User: The target is an archaeal MoaD/ThiS family protein.

Target sequence: MVSIRLFAGFREKIGAEKIEVSVPVEIRLEDFIRRLGSDYPEIGALIEKSRATIAVNHEIVGMDQIISDSDEIALFPPVSGG

Starting minibinder: GKRLIYIVFIFAEGQIAPYEKSLDGKPSASEKFILDYLKSFKPKLAKKLPKLYKEFLKLKSEKDIRKFAEDVAKKYGVKVKVVVEEVD

The predicted pose of the binder on its target:
Amino acid sequence: MVSIRLFAGFREKIGAEKIEVSVPVEIRLEDFIRRLGSDYPEIGALIEKSRATIAVNHEIVGMDQIISDSDEIALFPPVSGG
Amino acid sequence: GKRLIYIVFIFAEGQIAPYEKSLDGKPSASEKFILDYLKSFKPKLAKKLPKLYKEFLKLKSEKDIRKFAEDVAKKYGVKVKVVVEEVD
Repeated sequence: MVSIRLFAGFREKIGAEKIEVSVPVEIRLEDFIRRLGSDYPEIGALIEKSRATIAVNHEIVGMDQIISDSDEIALFPPVSGG
Repeated sequence: GKRLIYIVFIFAEGQIAPYEKSLDGKPSASEKFILDYLKSFKPKLAKKLPKLYKEFLKLKSEKDIRKFAEDVAKKYGVKVKVVVEEVD
């Protein structure tokens, strides 16, 4: 299970500061986002509507980044392009 | 709804730090939740970010918060984005 810290509108929509997602030992960030949206349809909808920033160990990474259950994941509003 | 203001500091190494509070006195992110996240940054930032967050929490107006964000960004030579968002 990977814990995700939720900020701003994501936290407000879900009603929790942290959620859990079941993932393989290693998974591409792109595939992780798909699982996240499947497990939490409200988050999936917000990402489609307004995009999101996902930080892995406090850094913005590419969609090909491999993540694991030891990584710190945070989800917050888009920070680029405004 | 409630109005949230958040500052996102973007550091040279690509690390990003969100600061968040409500502008209208309604509940928002708990202080402990944010502090715990900031303390998990690399040691240099983990020493500085929580202190700055506590200063941020003392600010009441959007004007003061935007000034704070600009001052911090200038002091550390980092990029910053400030957003006010209405949420349910």

Reply: All structures and binding outcomes here are computed predictions, not measurements.

User: What happens with the binder replacements phenylalanine 41 to tyrosine and proline 50 to methionine?

Reply: Phe41, in a loop, rests against target His58, while Pro50, in helix 2, has no stable target contact. Predicted binding is essentially unchanged, so the starting design remains the parent. Tyr41 keeps the His58 contact, and Met50 stays off the interface.

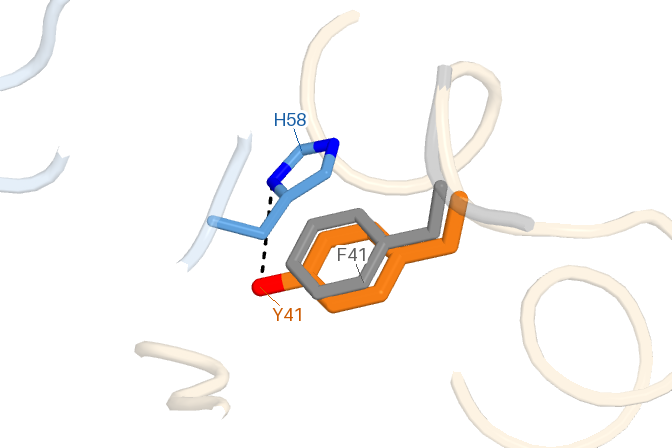
Phenylalanine 41 to tyrosine beside His58, with old side chains gray, new ones orange and target residues blue. Each close-up shows one of several predicted models, with close polar atoms joined by dashes; a bond that most other predictions lack is treated as absent in the text.

User: And isoleucine 5 to leucine with phenylalanine 41 to tyrosine?

Reply: Ile5, on strand 1, makes no lasting contact, and Phe41 touches target His58. The predicted effect is strongly positive, and this mutant becomes the parent. Leu5 reaches target Ala8, binder Phe9 gains target Phe76 and Val79, and binder Arg3 replaces Lys2 in a salt bridge to target Glu12. Leucine may reseat the strand, though neither replacement appears alone here.

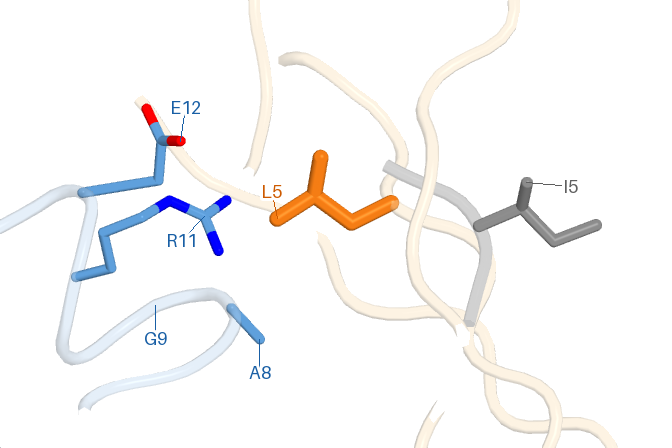
Isoleucine 5 to leucine near target Ala8, Arg11 and Glu12.

User: What about leucine 5 to alanine?

Reply: Leu5 lies against target Ala8. The mutant comes out far behind in the prediction. Ala5 loses that contact, and the gains at binder Arg3 and Phe9 disappear. Since isoleucine also lacks the contact, leucine's shape probably matters as well as its size.

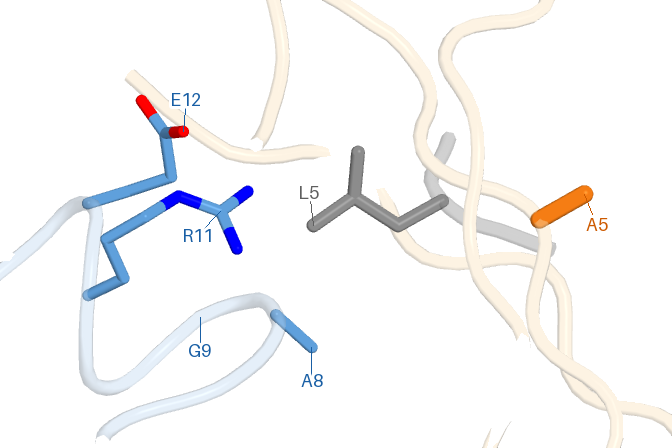
Leucine 5 to alanine near target Ala8, Arg11 and Glu12.

User: Alanine 29 to tyrosine?

Reply: This loop alanine only grazes target Arg11 and Glu17. The mutant is a much poorer predicted binder. Tyr29 leans on Arg11, but binder Arg3 loses its salt bridge to Glu12, perhaps because the ring crowds this charged patch.

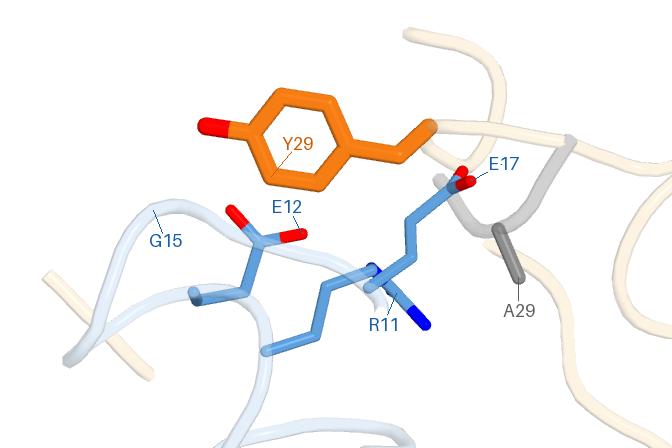
Alanine 29 to tyrosine near target Arg11, Glu12 and Glu17.

User: How about isoleucine 7 to tryptophan with glutamate 85 to tyrosine?

Reply: Ile7, on strand 1, brushes target Ala8 and Pro77, and Glu85, on strand 3, hydrogen-bonds to the target's Gly9 backbone. The pair is predicted to weaken binding. Trp7 covers Phe7, Ala8 and Pro77, and Tyr85 meets Pro77, but the Gly9 bond goes. The added bulk may not repay that loss, though either replacement could be responsible.

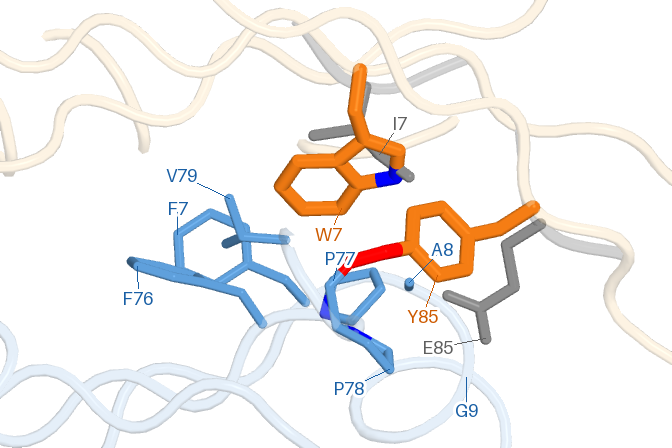
Isoleucine 7 to tryptophan and glutamate 85 to tyrosine near target Phe7, Ala8, Gly9 and Pro77.

User: Proline 18 to isoleucine?

Reply: Pro18, on strand 2, sits against target Phe7 and Phe76. The predicted effect is negative. Ile18 keeps both and adds Pro77, but binder Arg3, Leu5 and Phe9 each lose contact with a target partner. The larger side chain seems to displace the neighboring strand.

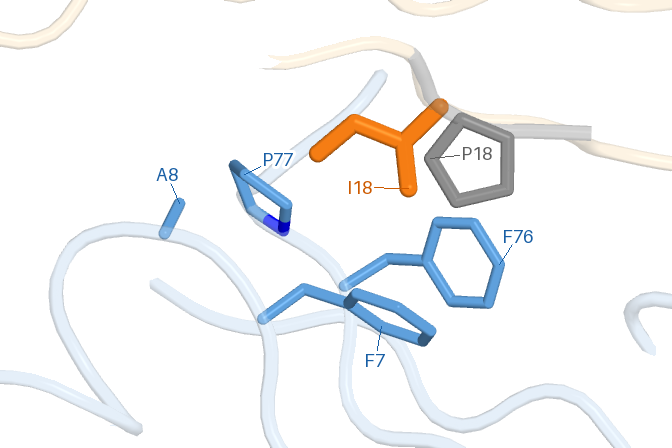
Proline 18 to isoleucine near target Phe7, Phe76 and Pro77.

User: What of leucine 5 to tyrosine with glutamate 20 to lysine?

Reply: Leu5 touches target Ala8. Glu20, on strand 2, hydrogen-bonds to the Ala8 backbone and pairs with target Arg11, though it is also near the like-charged Glu12. The prediction puts this mutant far behind, without a reliable binding pose. Lysine might repel Arg11, or tyrosine might not fit.

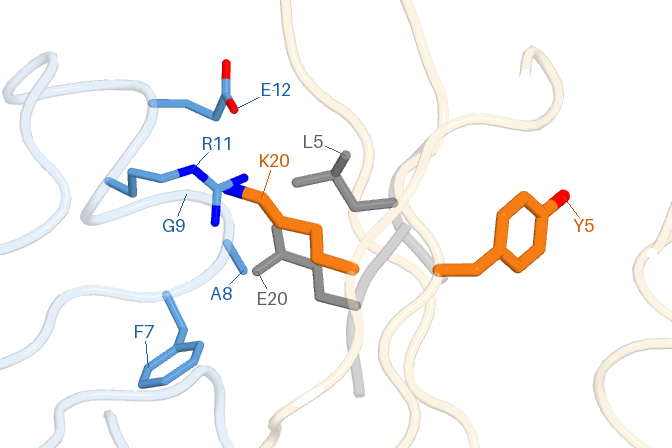
Leucine 5 to tyrosine and glutamate 20 to lysine, overlaid on the parent's pose near target Ala8, Arg11 and Glu12.

User: Glutamate 85 to lysine?

Reply: Glu85 bonds to the target's Gly9 backbone. This replacement is predicted to weaken binding sharply, and the binder's placement becomes uncertain. Lysine cannot accept a hydrogen bond from a backbone NH, which may explain it.

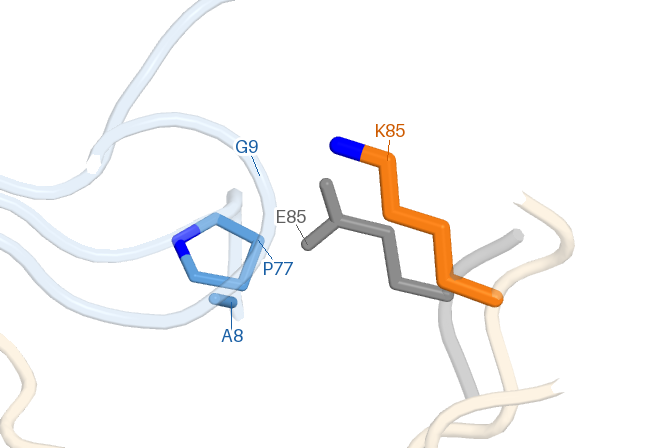
Glutamate 85 to lysine, overlaid on the parent's pose near target Ala8, Gly9 and Pro77.

User: Arginine 3 to tryptophan with glutamate 20 to glutamine?

Reply: Arg3, on strand 1, forms a salt bridge with target Glu12, and Glu20 with target Arg11. The predicted effect is strongly negative, with no trustworthy pose. Removing both complementary charges is the likely cause, but their shares cannot be separated.

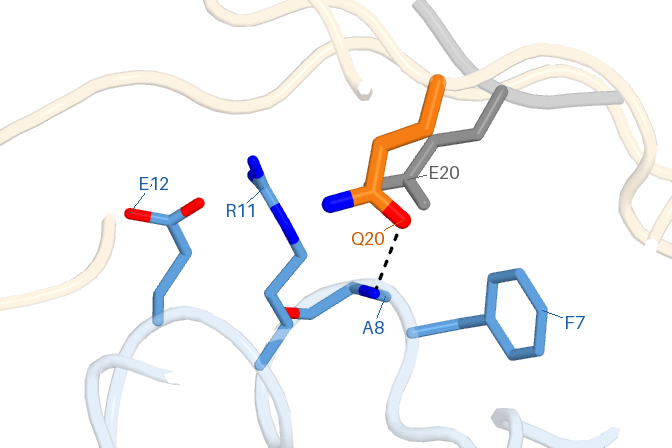
Glutamate 20 to glutamine near target Ala8, Arg11 and Glu12.

User: Leucine 4 to lysine?

Reply: Leu4, on strand 1, has no persistent target contact in the parent. The mutant comes out ahead in the prediction and becomes the new parent. Lys4 also stays clear of the target, so any benefit is probably indirect. Binder Leu5 gains target Glu12, Val83 gains target Val79, and Asp36 pairs with target Arg5, while Gln15 loses its bond to the target's Asn57 backbone.

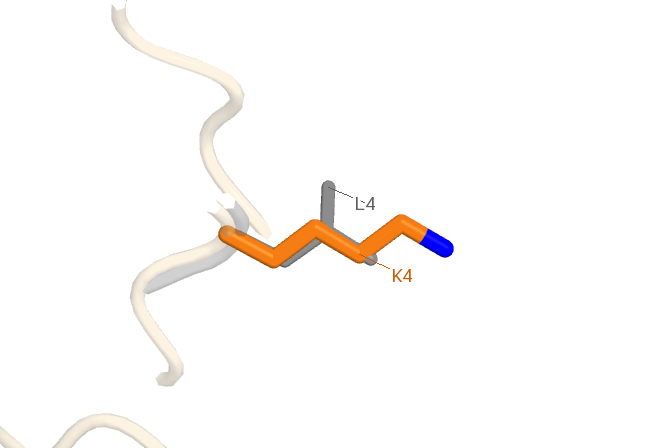
Leucine 4 to lysine, with no target residue close enough to draw.

User: Phenylalanine 9 to methionine?

Reply: Phe9, on strand 1, nestles against target Phe76, Pro77 and Val79. Methionine makes a far poorer predicted binder. It keeps Phe76 and Val79 but loses Pro77, and binder Ser40 loses hydrogen bonds to target His58 and Glu72. A rigid ring probably fills this nonpolar patch better than a flexible chain.

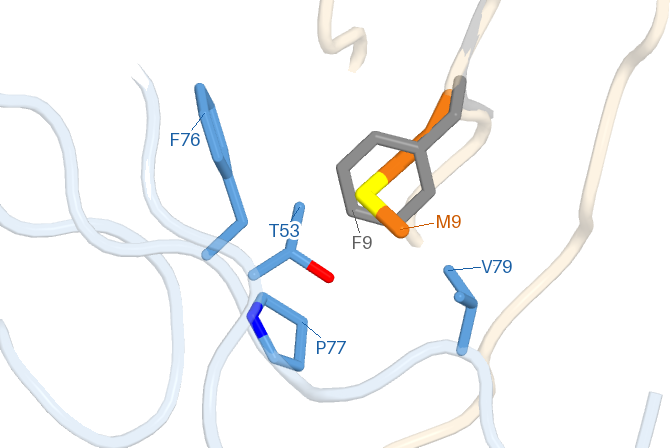
Phenylalanine 9 to methionine near target Phe76, Pro77 and Val79.

User: And phenylalanine 11 to tyrosine with isoleucine 16 to leucine?

Reply: Phe11, on strand 1, contacts target Val79. Ile16, on strand 2, touches target Ile60 and bonds backbone to backbone with His58. The mutant falls behind in the prediction. Leu16 keeps those contacts and adds Phe76, whereas Tyr11 only skims Ile60 and Val79. Its hydroxyl may suit this greasy surface poorly, though Leu16 could also contribute.

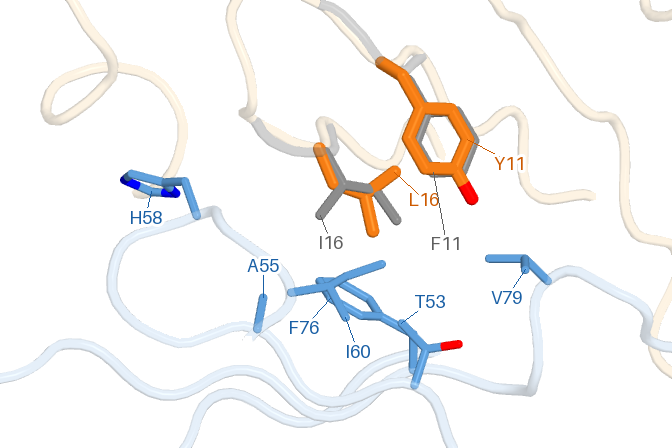
Phenylalanine 11 to tyrosine and isoleucine 16 to leucine near target Ile60, Phe76 and Val79.

User: Tyrosine 37 to glutamate?

Reply: Tyr37, on helix 1, lies against target Arg5, Phe7, His58, Glu72 and Ala74, and hydrogen-bonds to His58. The predicted effect is heavily negative. Glu37 holds none of these contacts, probably because it lacks the ring's broad surface and may be repelled by Glu72.

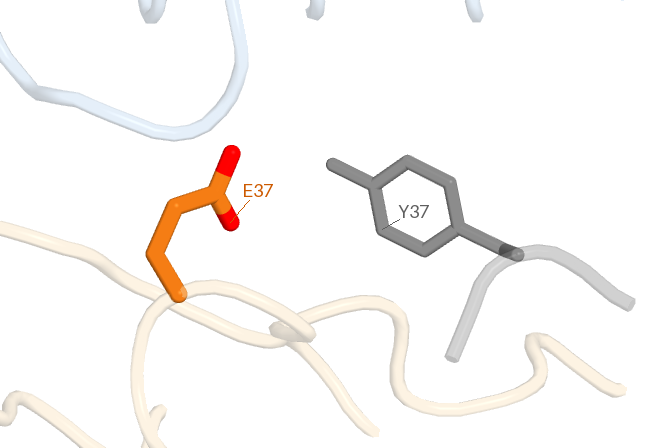
Tyrosine 37 to glutamate, with the parent overlaid on the new pose and no target residue close enough to draw.

User: What about tyrosine 37 to arginine with glutamate 85 to asparagine?

Reply: Tyr37 spans that same patch around target His58, while Glu85 bonds to target Gly9 and touches Pro77. Together they are predicted to weaken binding greatly. Arg37 bonds to His58 and pairs with Glu72 but loses Arg5, Phe7 and Ala74. Asn85 retains its contacts and adds Ala8, so the missing ring is the likelier, though unproven, cause.

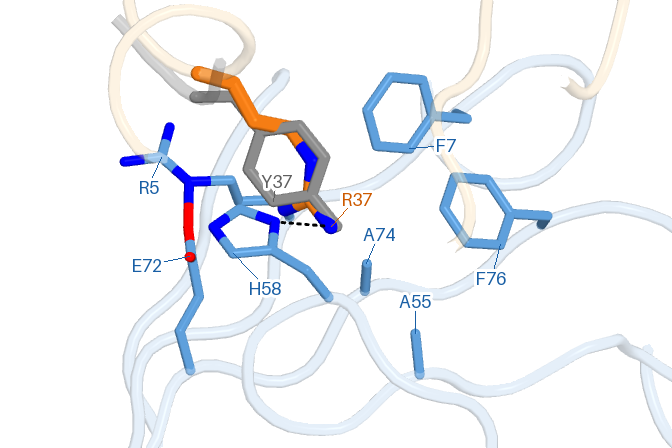
Tyrosine 37 to arginine near target Arg5, Phe7, His58 and Glu72.

User: Tyrosine 41 to alanine?

Reply: Tyr41 rests on target His58. The mutant is a poorer predicted binder. Ala41 still touches His58, but binder Asp36 and Ser40 lose their links to target Arg5 and Glu72. An aromatic ring, whether tyrosine or phenylalanine, may steady this end of the helix.

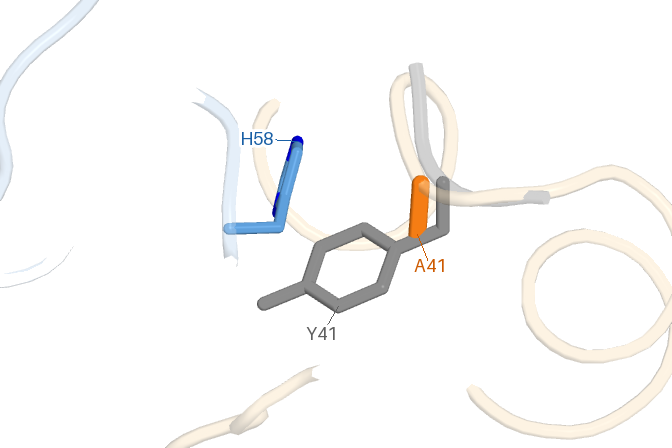
Tyrosine 41 to alanine beside target His58.

User: Phenylalanine 33 to glutamine?

Reply: Phe33, on helix 1, covers target Arg5, Phe7 and Glu17. Glutamine comes out behind in the prediction. The residue now hydrogen-bonds with Arg5 and the Glu17 backbone but leaves Phe7, suggesting that these polar bonds do not make up for the aromatic packing.

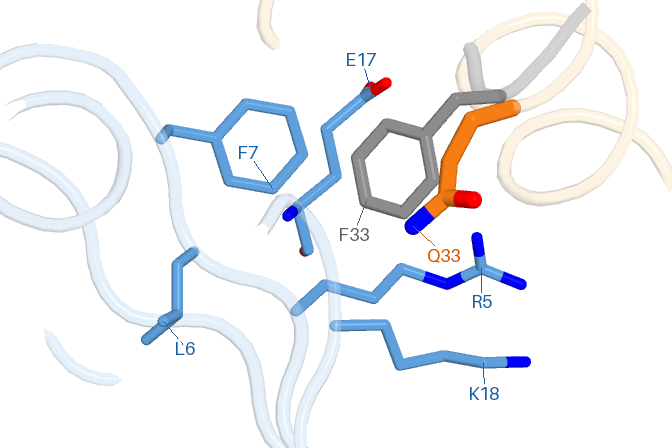
Phenylalanine 33 to glutamine near target Arg5, Phe7 and Glu17.

User: Which design is best overall, and what does this target want?

Reply: The best carries leucine 4 to lysine, isoleucine 5 to leucine and phenylalanine 41 to tyrosine. It is a far better predicted binder than the start, with a confidently modelled interface.

Final sequence: GKRKLYIVFIFAEGQIAPYEKSLDGKPSASEKFILDYLKSYKPKLAKKLPKLYKEFLKLKSEKDIRKFAEDVAKKYGVKVKVVVEEVD

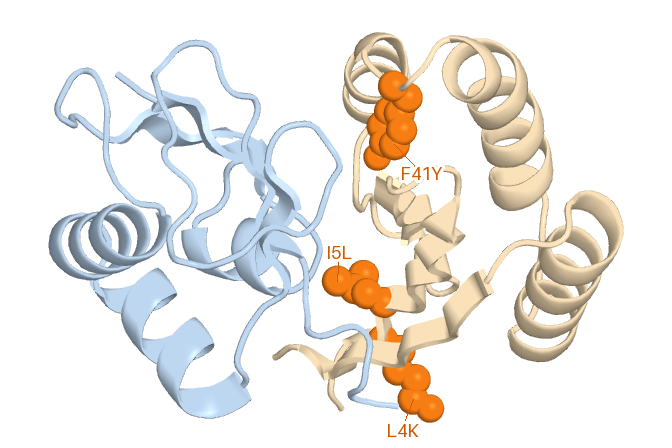
The final complex, with the target pale blue, the binder pale orange and the replaced side chains as orange spheres.

The predictions favor aromatic rings on the target's nonpolar patches: binder Phe9 against Phe76, Pro77 and Val79, Phe33 and Tyr37 against Phe7, and a ring at position 41 beside His58. They also favor leucine at position 5 against target Ala8, compact Pro18 and Ala29, and lysine over leucine at position 4, off the interface.

Among polar contacts, they favor binder Glu85 at the target's Gly9 backbone and, on evidence from paired replacements only, Arg3 and Glu20 opposite target Glu12 and Arg11. They argue against reversing these charges, adding bulk at positions 18 and 29, or trading the rings for small, flexible or polar side chains, even when new contacts appear.